User: The target is a prepilin-type cleavage/methylation domain-containing protein from Pseudomonadota: MLDLFSVLYASYLLVTPVQGSVAAYQAQQARSELATAEQVARAIGDDIGAYYLLNKRIPADLKQAGYSKPLPDMIDSVQIRERDGILRVNMKDERFAGGGLIFNPSLTEGGSIQWRCSGVRLPWYWLPASCQAYRPATQPGAATP

The starting design is a 78-residue minibinder: MDDDTLRAIYDLYERYERNPGSRAESNRRIAALIAAAGLDEWDFELQGGNWEARLELAERLGEPERAAYYRRLLEEAQ

Modelled complex:
């Protein structure tokens, strides 16, 4: 506890404007790339959902899902987990250190597929807002069966 | 996964959230801890790594300052 406050205090006072500007720039770049990755992942998720609703099977890869667009340069790979359709987006840049975004599918009452997003080993404040707090739409005490 | 391992993982999450420029080592450690527990990394990150899971652990371990922090984050995300 004392180490955290001491580090924050020293960092606040000792961080030069140049060094602080680099950190802010890196955070903004990370947020921009992750926002793009989310948009791409949701487009892929639409194709996966359409495939699933038609075929009653999870596609093995993006090609089978019908997604043929090239991935943007910041994305290393996109993986579909066969058993449950979870979608993982792996980012290229070393600042992500193997982290990325993960999307969990569910069926809505209307029969469409909804995707919930979360981050994998990334600071929460780099994530798009829709990926920051992974919790149910209803409060635990307010939930209905 | 036992509470000691969860505490270690969540401490590493907090470390890189304070200083994301040094998180490559934290991420290697986190991945190793998840693997040593025999868990799938994807399942863990979806269920065990979110703010609610961190709050539940803080409450179980009697860490009131941590619990207040995650409670505030969850409230602000509403």

Where do they meet?

Expert: The helical binder lies across a patch of target strands, loops and short helices. The target offers arginines at 81, 83, 88, 121 and 135, among nonpolar side chains that include Ile86, Ile102, Val120, Pro123, Trp124 and Trp126. Every structure and every verdict on binding here comes from prediction, with nothing measured. Each candidate is compared with the parent, the best design up to that point.

User: What happens with alanine in place of the binder's Pro20, which rests against the target's Pro123 and Trp126?

Expert: The candidate scores below the parent, and its position on the target is uncertain. Proline's ring may supply both a snug contact and a rigid start to the second helix, which alanine would not.

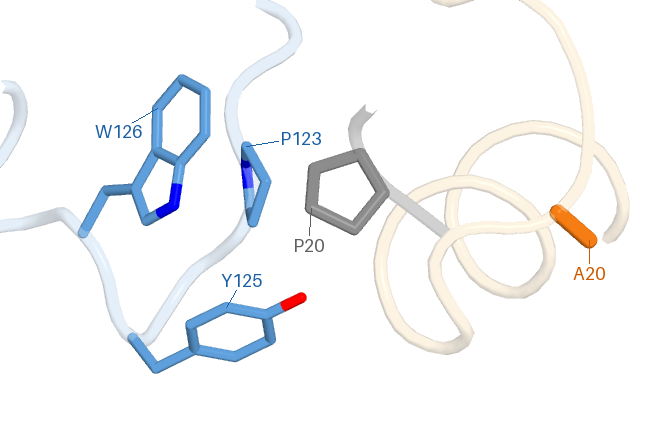
Alanine in place of Pro20, overlaid on the parent's pose near target Pro123, Tyr125 and Trp126, with the old side chain gray, the new one orange and target residues blue. Each close-up shows one of several predicted models, with close polar atoms joined by dashes; the text counts only contacts that most of the models share.

User: The binder's Glu45 touches the target's Val120. How does asparagine in place of Glu45 fare?

Expert: It scores far below the parent, with no reliable placement. Asparagine is shorter and neutral, so it may lack the reach to cover the valine, or the charge to suit this arginine-rich surface.

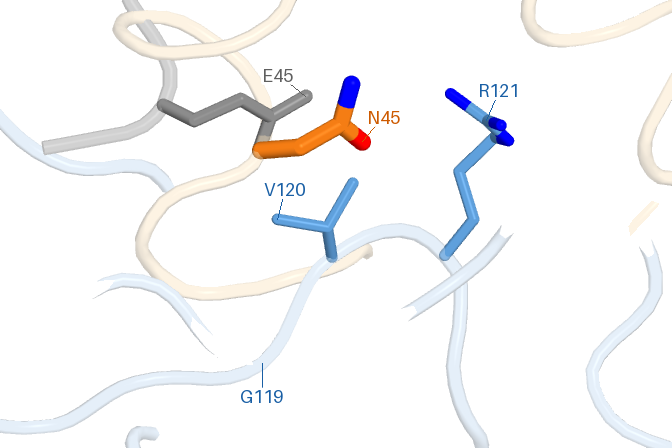
Asparagine in place of Glu45, with target Gly119, Val120 and Arg121.

User: And glutamine in place of Glu52, which lies along the target's Arg135 and forms a salt bridge with it?

Expert: That mutation lands far below the parent, and the prediction settles on no dependable arrangement. Glutamine keeps nearly the same shape but has no charge, which points to the salt bridge as the important part.

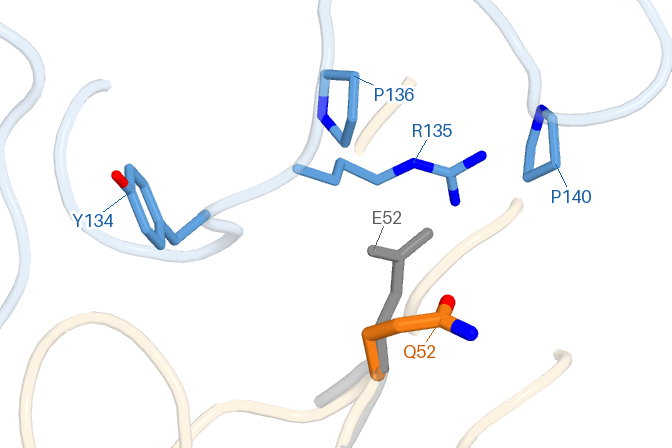
Glutamine in place of Glu52, overlaid on the parent's pose beside target Tyr134, Arg135 and Pro136.

User: Binder Glu17 contacts the target's Pro123 and Trp124, and makes a backbone hydrogen bond to its Tyr125. What about arginine in place of Glu17?

Expert: The score falls far below the parent's, and the docking becomes unclear. A backbone bond could in principle survive the swap, so the likelier trouble is extra bulk, or positive charge approaching an already positive site.

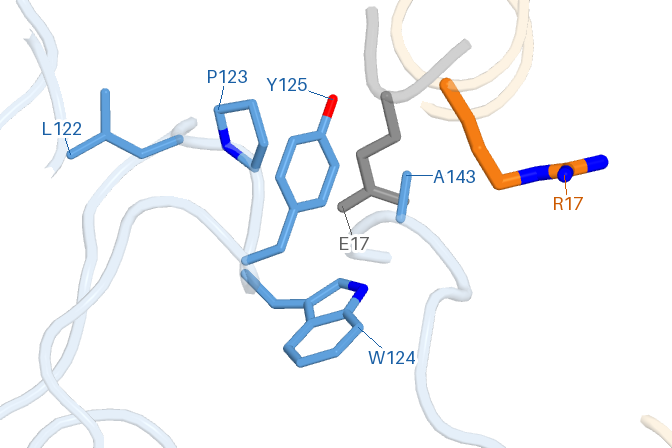
Arginine in place of Glu17, with target Leu122, Pro123, Trp124 and Tyr125.

User: Next is tyrosine in place of Arg18, a binder residue with no consistent target contact.

Expert: This candidate scores far below the parent and cannot be placed with confidence. The contacts don't explain why.

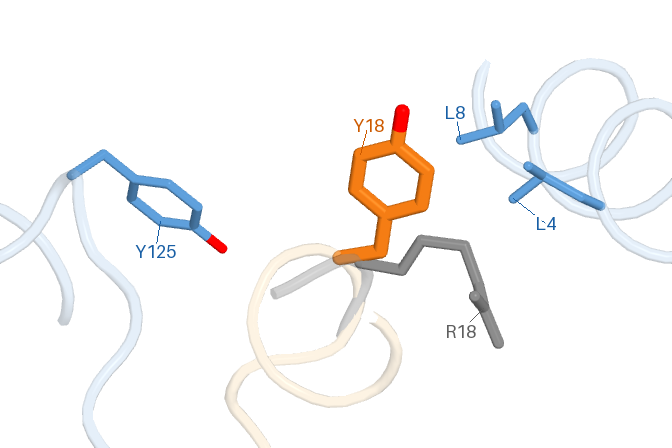
Tyrosine in place of Arg18, overlaid on the parent's pose with target Leu4, Leu8 and Tyr125.

User: The binder's Trp51 leans on the target's Trp124. What does tyrosine in place of Trp51 do?

Expert: It scores below the parent, leaving the binding mode in doubt. Tyrosine is still aromatic, but its smaller ring probably covers less of the target's tryptophan.

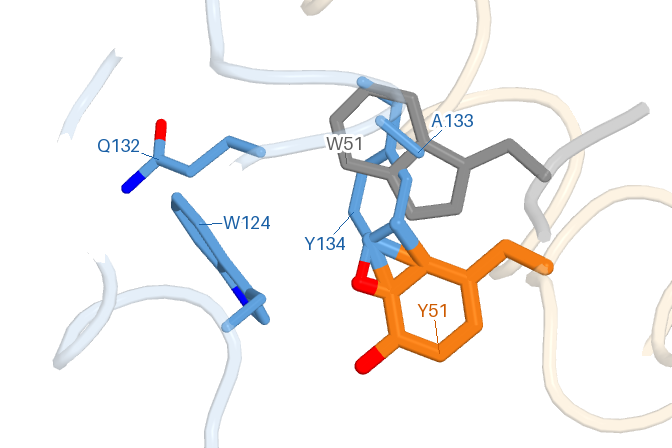
Tyrosine in place of Trp51, with target Trp124, Gln132, Ala133 and Tyr134.

User: What about serine in place of Leu46, which sits against the target's Ile86, Ile102 and Asn104?

Expert: The result is below the parent, without a trustworthy pose. A small polar side chain would probably leave the isoleucines on those strands poorly covered. The starting design remains the parent.

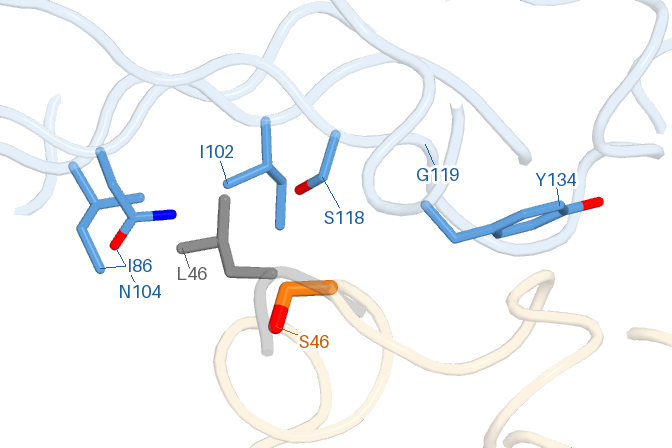
Serine in place of Leu46, with target Ile86, Ile102, Asn104 and Tyr134.

User: Binder Trp42 spreads over the target's Gln79, Arg81, Ile86, Arg88 and Ile102. How does glutamate in place of Trp42 compare?

Expert: It scores far above the parent and becomes the new parent. Glu42 still touches both isoleucines and forms a salt bridge with the target's Arg88. Elsewhere, binder Tyr13 meets target Arg121 and hydrogen-bonds to its backbone, while binder Glu41 reaches target Val120. Glutamate seems to suit this mixed surface, laying its carbon stem over the nonpolar residues and presenting its charged tip to the arginine.

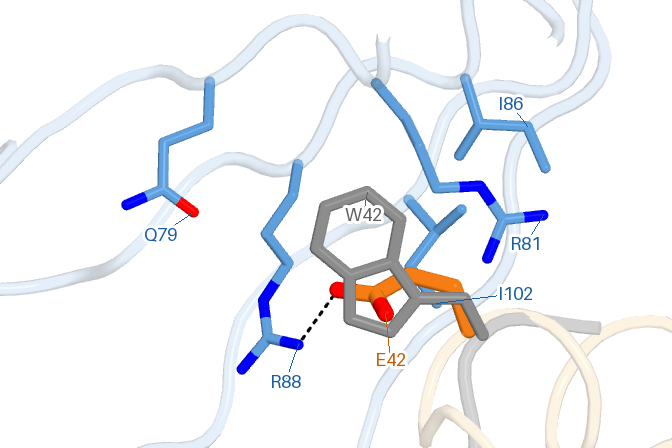
Glutamate in place of Trp42, with target Gln79, Arg81, Ile86, Arg88 and Ile102.

User: In this parent, Glu45 touches the target's Ile102 and Val120. What happens with alanine in place of Glu45?

Expert: The candidate scores far below the parent. Ala45 keeps the valine contact but loses the isoleucine, and the binder shifts on the target. Alanine and asparagine are both shorter than glutamate and uncharged, so length, charge or both may matter here.

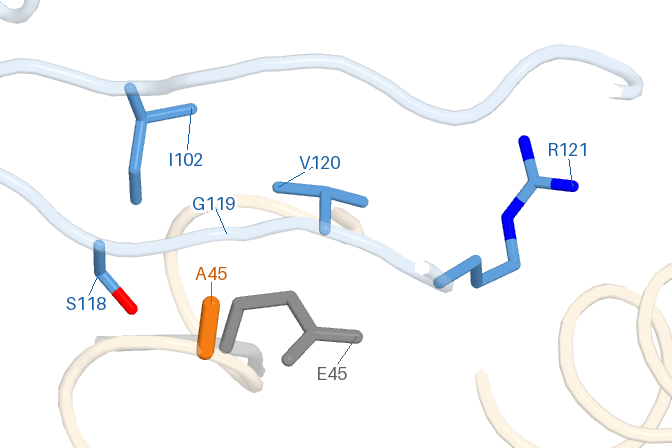
Alanine in place of Glu45, with target Ile102, Val120 and Arg121.

User: Binder Asn27 hydrogen-bonds to the backbone of the target's Phe96, Ala97 and Arg121, and nestles against the last two. What about glutamate in place of Asn27?

Expert: Its score is far below the parent's, and no convincing pose emerges. Asparagine's amide can donate hydrogen bonds to backbone carbonyls, which a charged glutamate cannot. That probably outweighs any attraction to the nearby arginine.

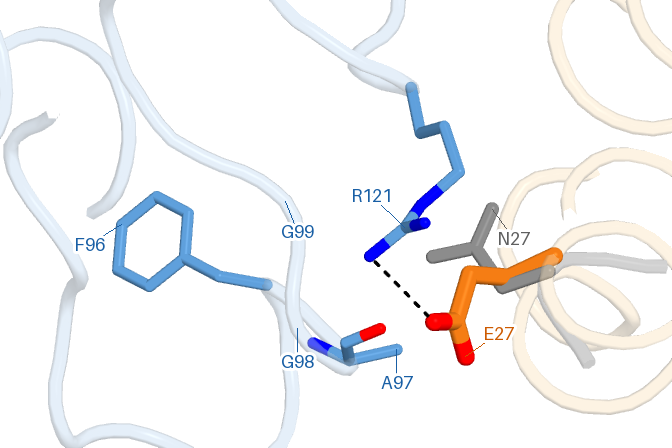
Glutamate in place of Asn27, with target Phe96, Ala97 and Arg121.

User: The binder's Arg23 now lies against the target's Arg95 and Trp126. How does methionine in place of Arg23 fare?

Expert: This one scores far above the parent and is carried forward along with Glu42. Met23 settles among the target's Phe96, Ala97, Leu122, Pro123 and Trp126. Binder Asn50 picks up target Pro136, although binder Tyr13 lets go of target Arg121, and binder Glu17 of target Pro123. A flexible, uncharged side chain probably fits this hydrophobic pocket better, and it avoids putting a positive charge beside the target's Arg95.

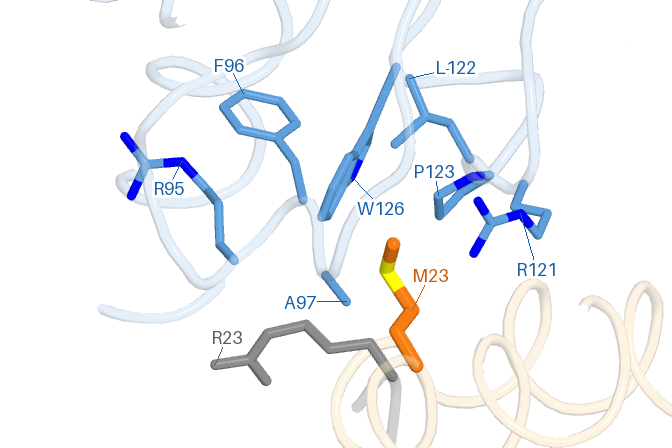
Methionine in place of Arg23, with target Arg95, Phe96, Ala97, Leu122, Pro123 and Trp126.

User: Binder Glu41 forms salt bridges with the target's Arg88 and Arg121 and touches its Val120. What does lysine in place of Glu41 do?

Expert: It drops far below the parent, and the binder's placement is unresolved. Reversing the charge between those arginines would be expected to turn attraction into repulsion.

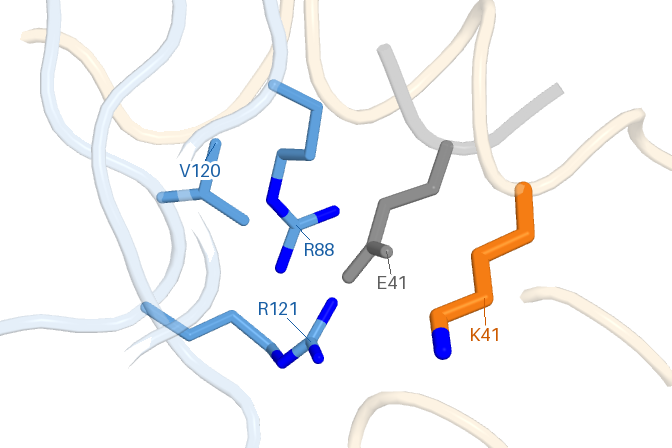
Lysine in place of Glu41, with target Arg88, Val120 and Arg121.

User: And aspartate in place of Glu52, the binder residue still touching and salt-bridging the target's Arg135?

Expert: The two designs score about level, so the parent keeps its glutamate. Asp52 preserves both the contact and the salt bridge. Together with the glutamine result on the earlier parent, this suggests that negative charge matters more than length at this position.

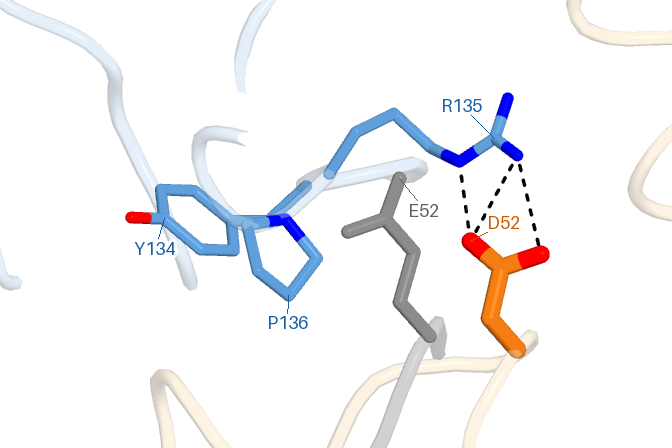
Aspartate in place of Glu52, with target Tyr134, Arg135 and Pro136.

User: Binder Glu42 touches the target's Ile86 and Ile102 and pairs with its Arg88. What about serine in place of Glu42?

Expert: The candidate scores far below the parent. Ser42 only grazes the target's Arg81 and the isoleucines, the salt bridge is gone, and the binder moves. Binder Trp51 and Glu52 gain contact with target Tyr134, but binder Glu45 loses target Val120, and binder Leu46 loses target Asn104 and Tyr134. So glutamate's advantage over tryptophan is unlikely to be just its smaller size: its charge and reach both appear useful.

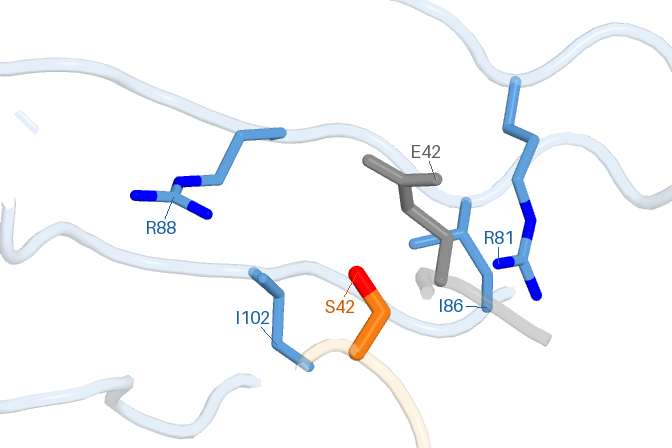
Serine in place of Glu42, with target Arg81, Ile86, Arg88 and Ile102.

User: The binder's Met23 sits among the target's Phe96, Ala97, Leu122, Pro123 and Trp126. How does leucine in place of Met23 compare?

Expert: Leucine scores below methionine. It keeps those neighbours except the target's Leu122. Farther away, binder Glu65 meets target Phe5, while binder Asp40, Glu42 and Leu46 part from target Arg83, Ile86 and Tyr134, respectively. The pocket seems to favor a chain that is long and unbranched as well as nonpolar, since arginine has the length but carries a charge, and leucine is nonpolar but shorter.

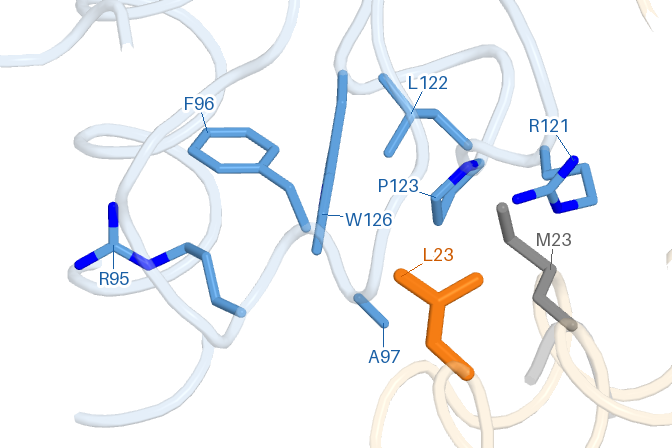
Leucine in place of Met23, with target Phe96, Ala97, Leu122, Pro123 and Trp126.

User: In a binder loop, Asn50 touches the target's Tyr134 and Pro136. What happens with glutamate in place of Asn50?

Expert: The mutation puts the score below the parent's. Glu50 merely brushes the target's Ser118 and Tyr134 and no longer meets the proline. The compact, neutral asparagine may tuck against those rings more easily than a longer acid that finds no salt bridge.

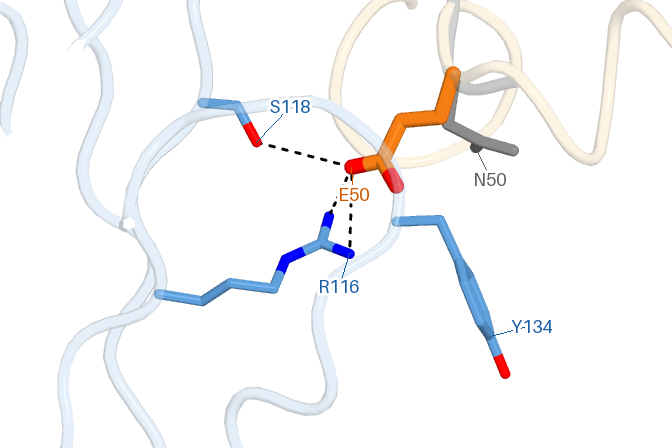
Glutamate in place of Asn50, with the old binder overlaid on the new pose near target Arg116, Ser118 and Tyr134.

User: Binder Ile30 rests on the target's Arg121. What about lysine in place of Ile30?

Expert: It scores far below the parent. Lys30 makes no lasting target contact, and the pose changes. Some contacts appear, such as binder Pro20 with target Tyr125, but binder Tyr16 loses its packing against target Arg121 and Leu122, and binder Glu17 leaves target Trp124. Isoleucine probably gives the arginine a nonpolar surface to lie on, whereas lysine confronts it with a like charge.

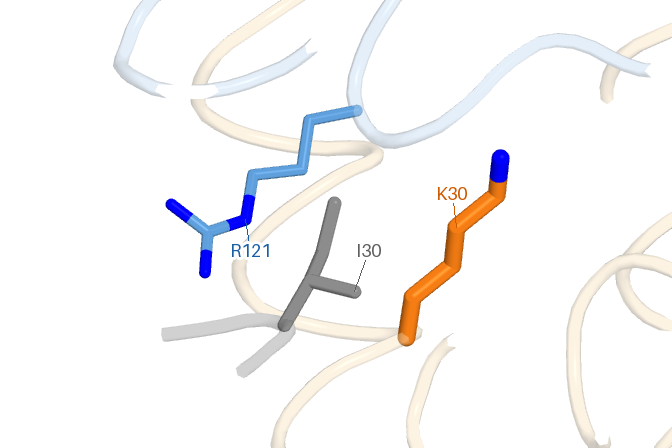
Lysine in place of Ile30, with target Arg121.

User: Which design is best overall?

Expert: The one with glutamate in place of Trp42 and methionine in place of Arg23. It scores far above the starting design, and its interface is predicted with confidence.

Its sequence is: MDDDTLRAIYDLYERYERNPGSMAESNRRIAALIAAAGLDEEDFELQGGNWEARLELAERLGEPERAAYYRRLLEEAQ

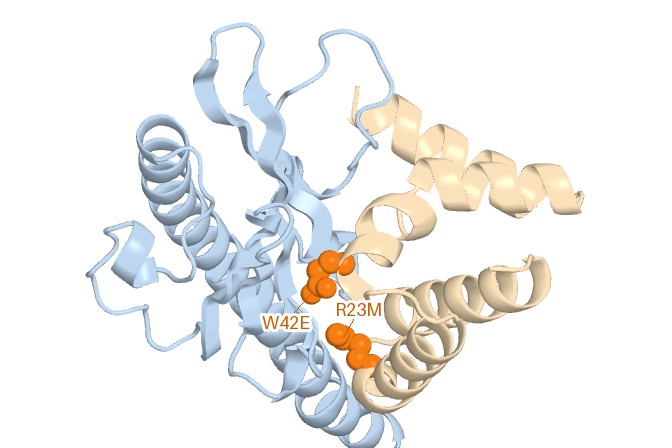
The whole final complex, with the target pale blue, the binder pale orange and the side chains that differ from the start as orange spheres.

User: What does this target want from a binder?

Expert: The predictions favor acids facing its arginines: binder Glu41 between target Arg88 and Arg121, binder Glu42 at target Arg88, and either glutamate or aspartate at binder position 52 for target Arg135. Binder Asp40 and Asp43 also pair with target Arg81 and Arg83, though neither is tested by mutation.

They also favor well-fitted cover for its nonpolar surfaces. That means binder Met23 in the pocket around target Phe96 and Trp126, with binder Pro20 alongside. Binder Leu46 covers the target's Ile86 and Ile102, while binder Glu45, Trp51 and Ile30 lie against target Val120, Trp124 and Arg121, respectively. Neutral asparagines suit binder position 27, for hydrogen bonds to the target backbone, and position 50, beside the target's Tyr134 and Pro136.

The changes to avoid, by these predictions, are positive charge at binder positions 17, 23, 30 and 41, loss of the acid at 52, smaller side chains than the final design's at 20, 42, 45, 46 and 51, and glutamate at 27 or 50, since even this positive site does not welcome an acid everywhere.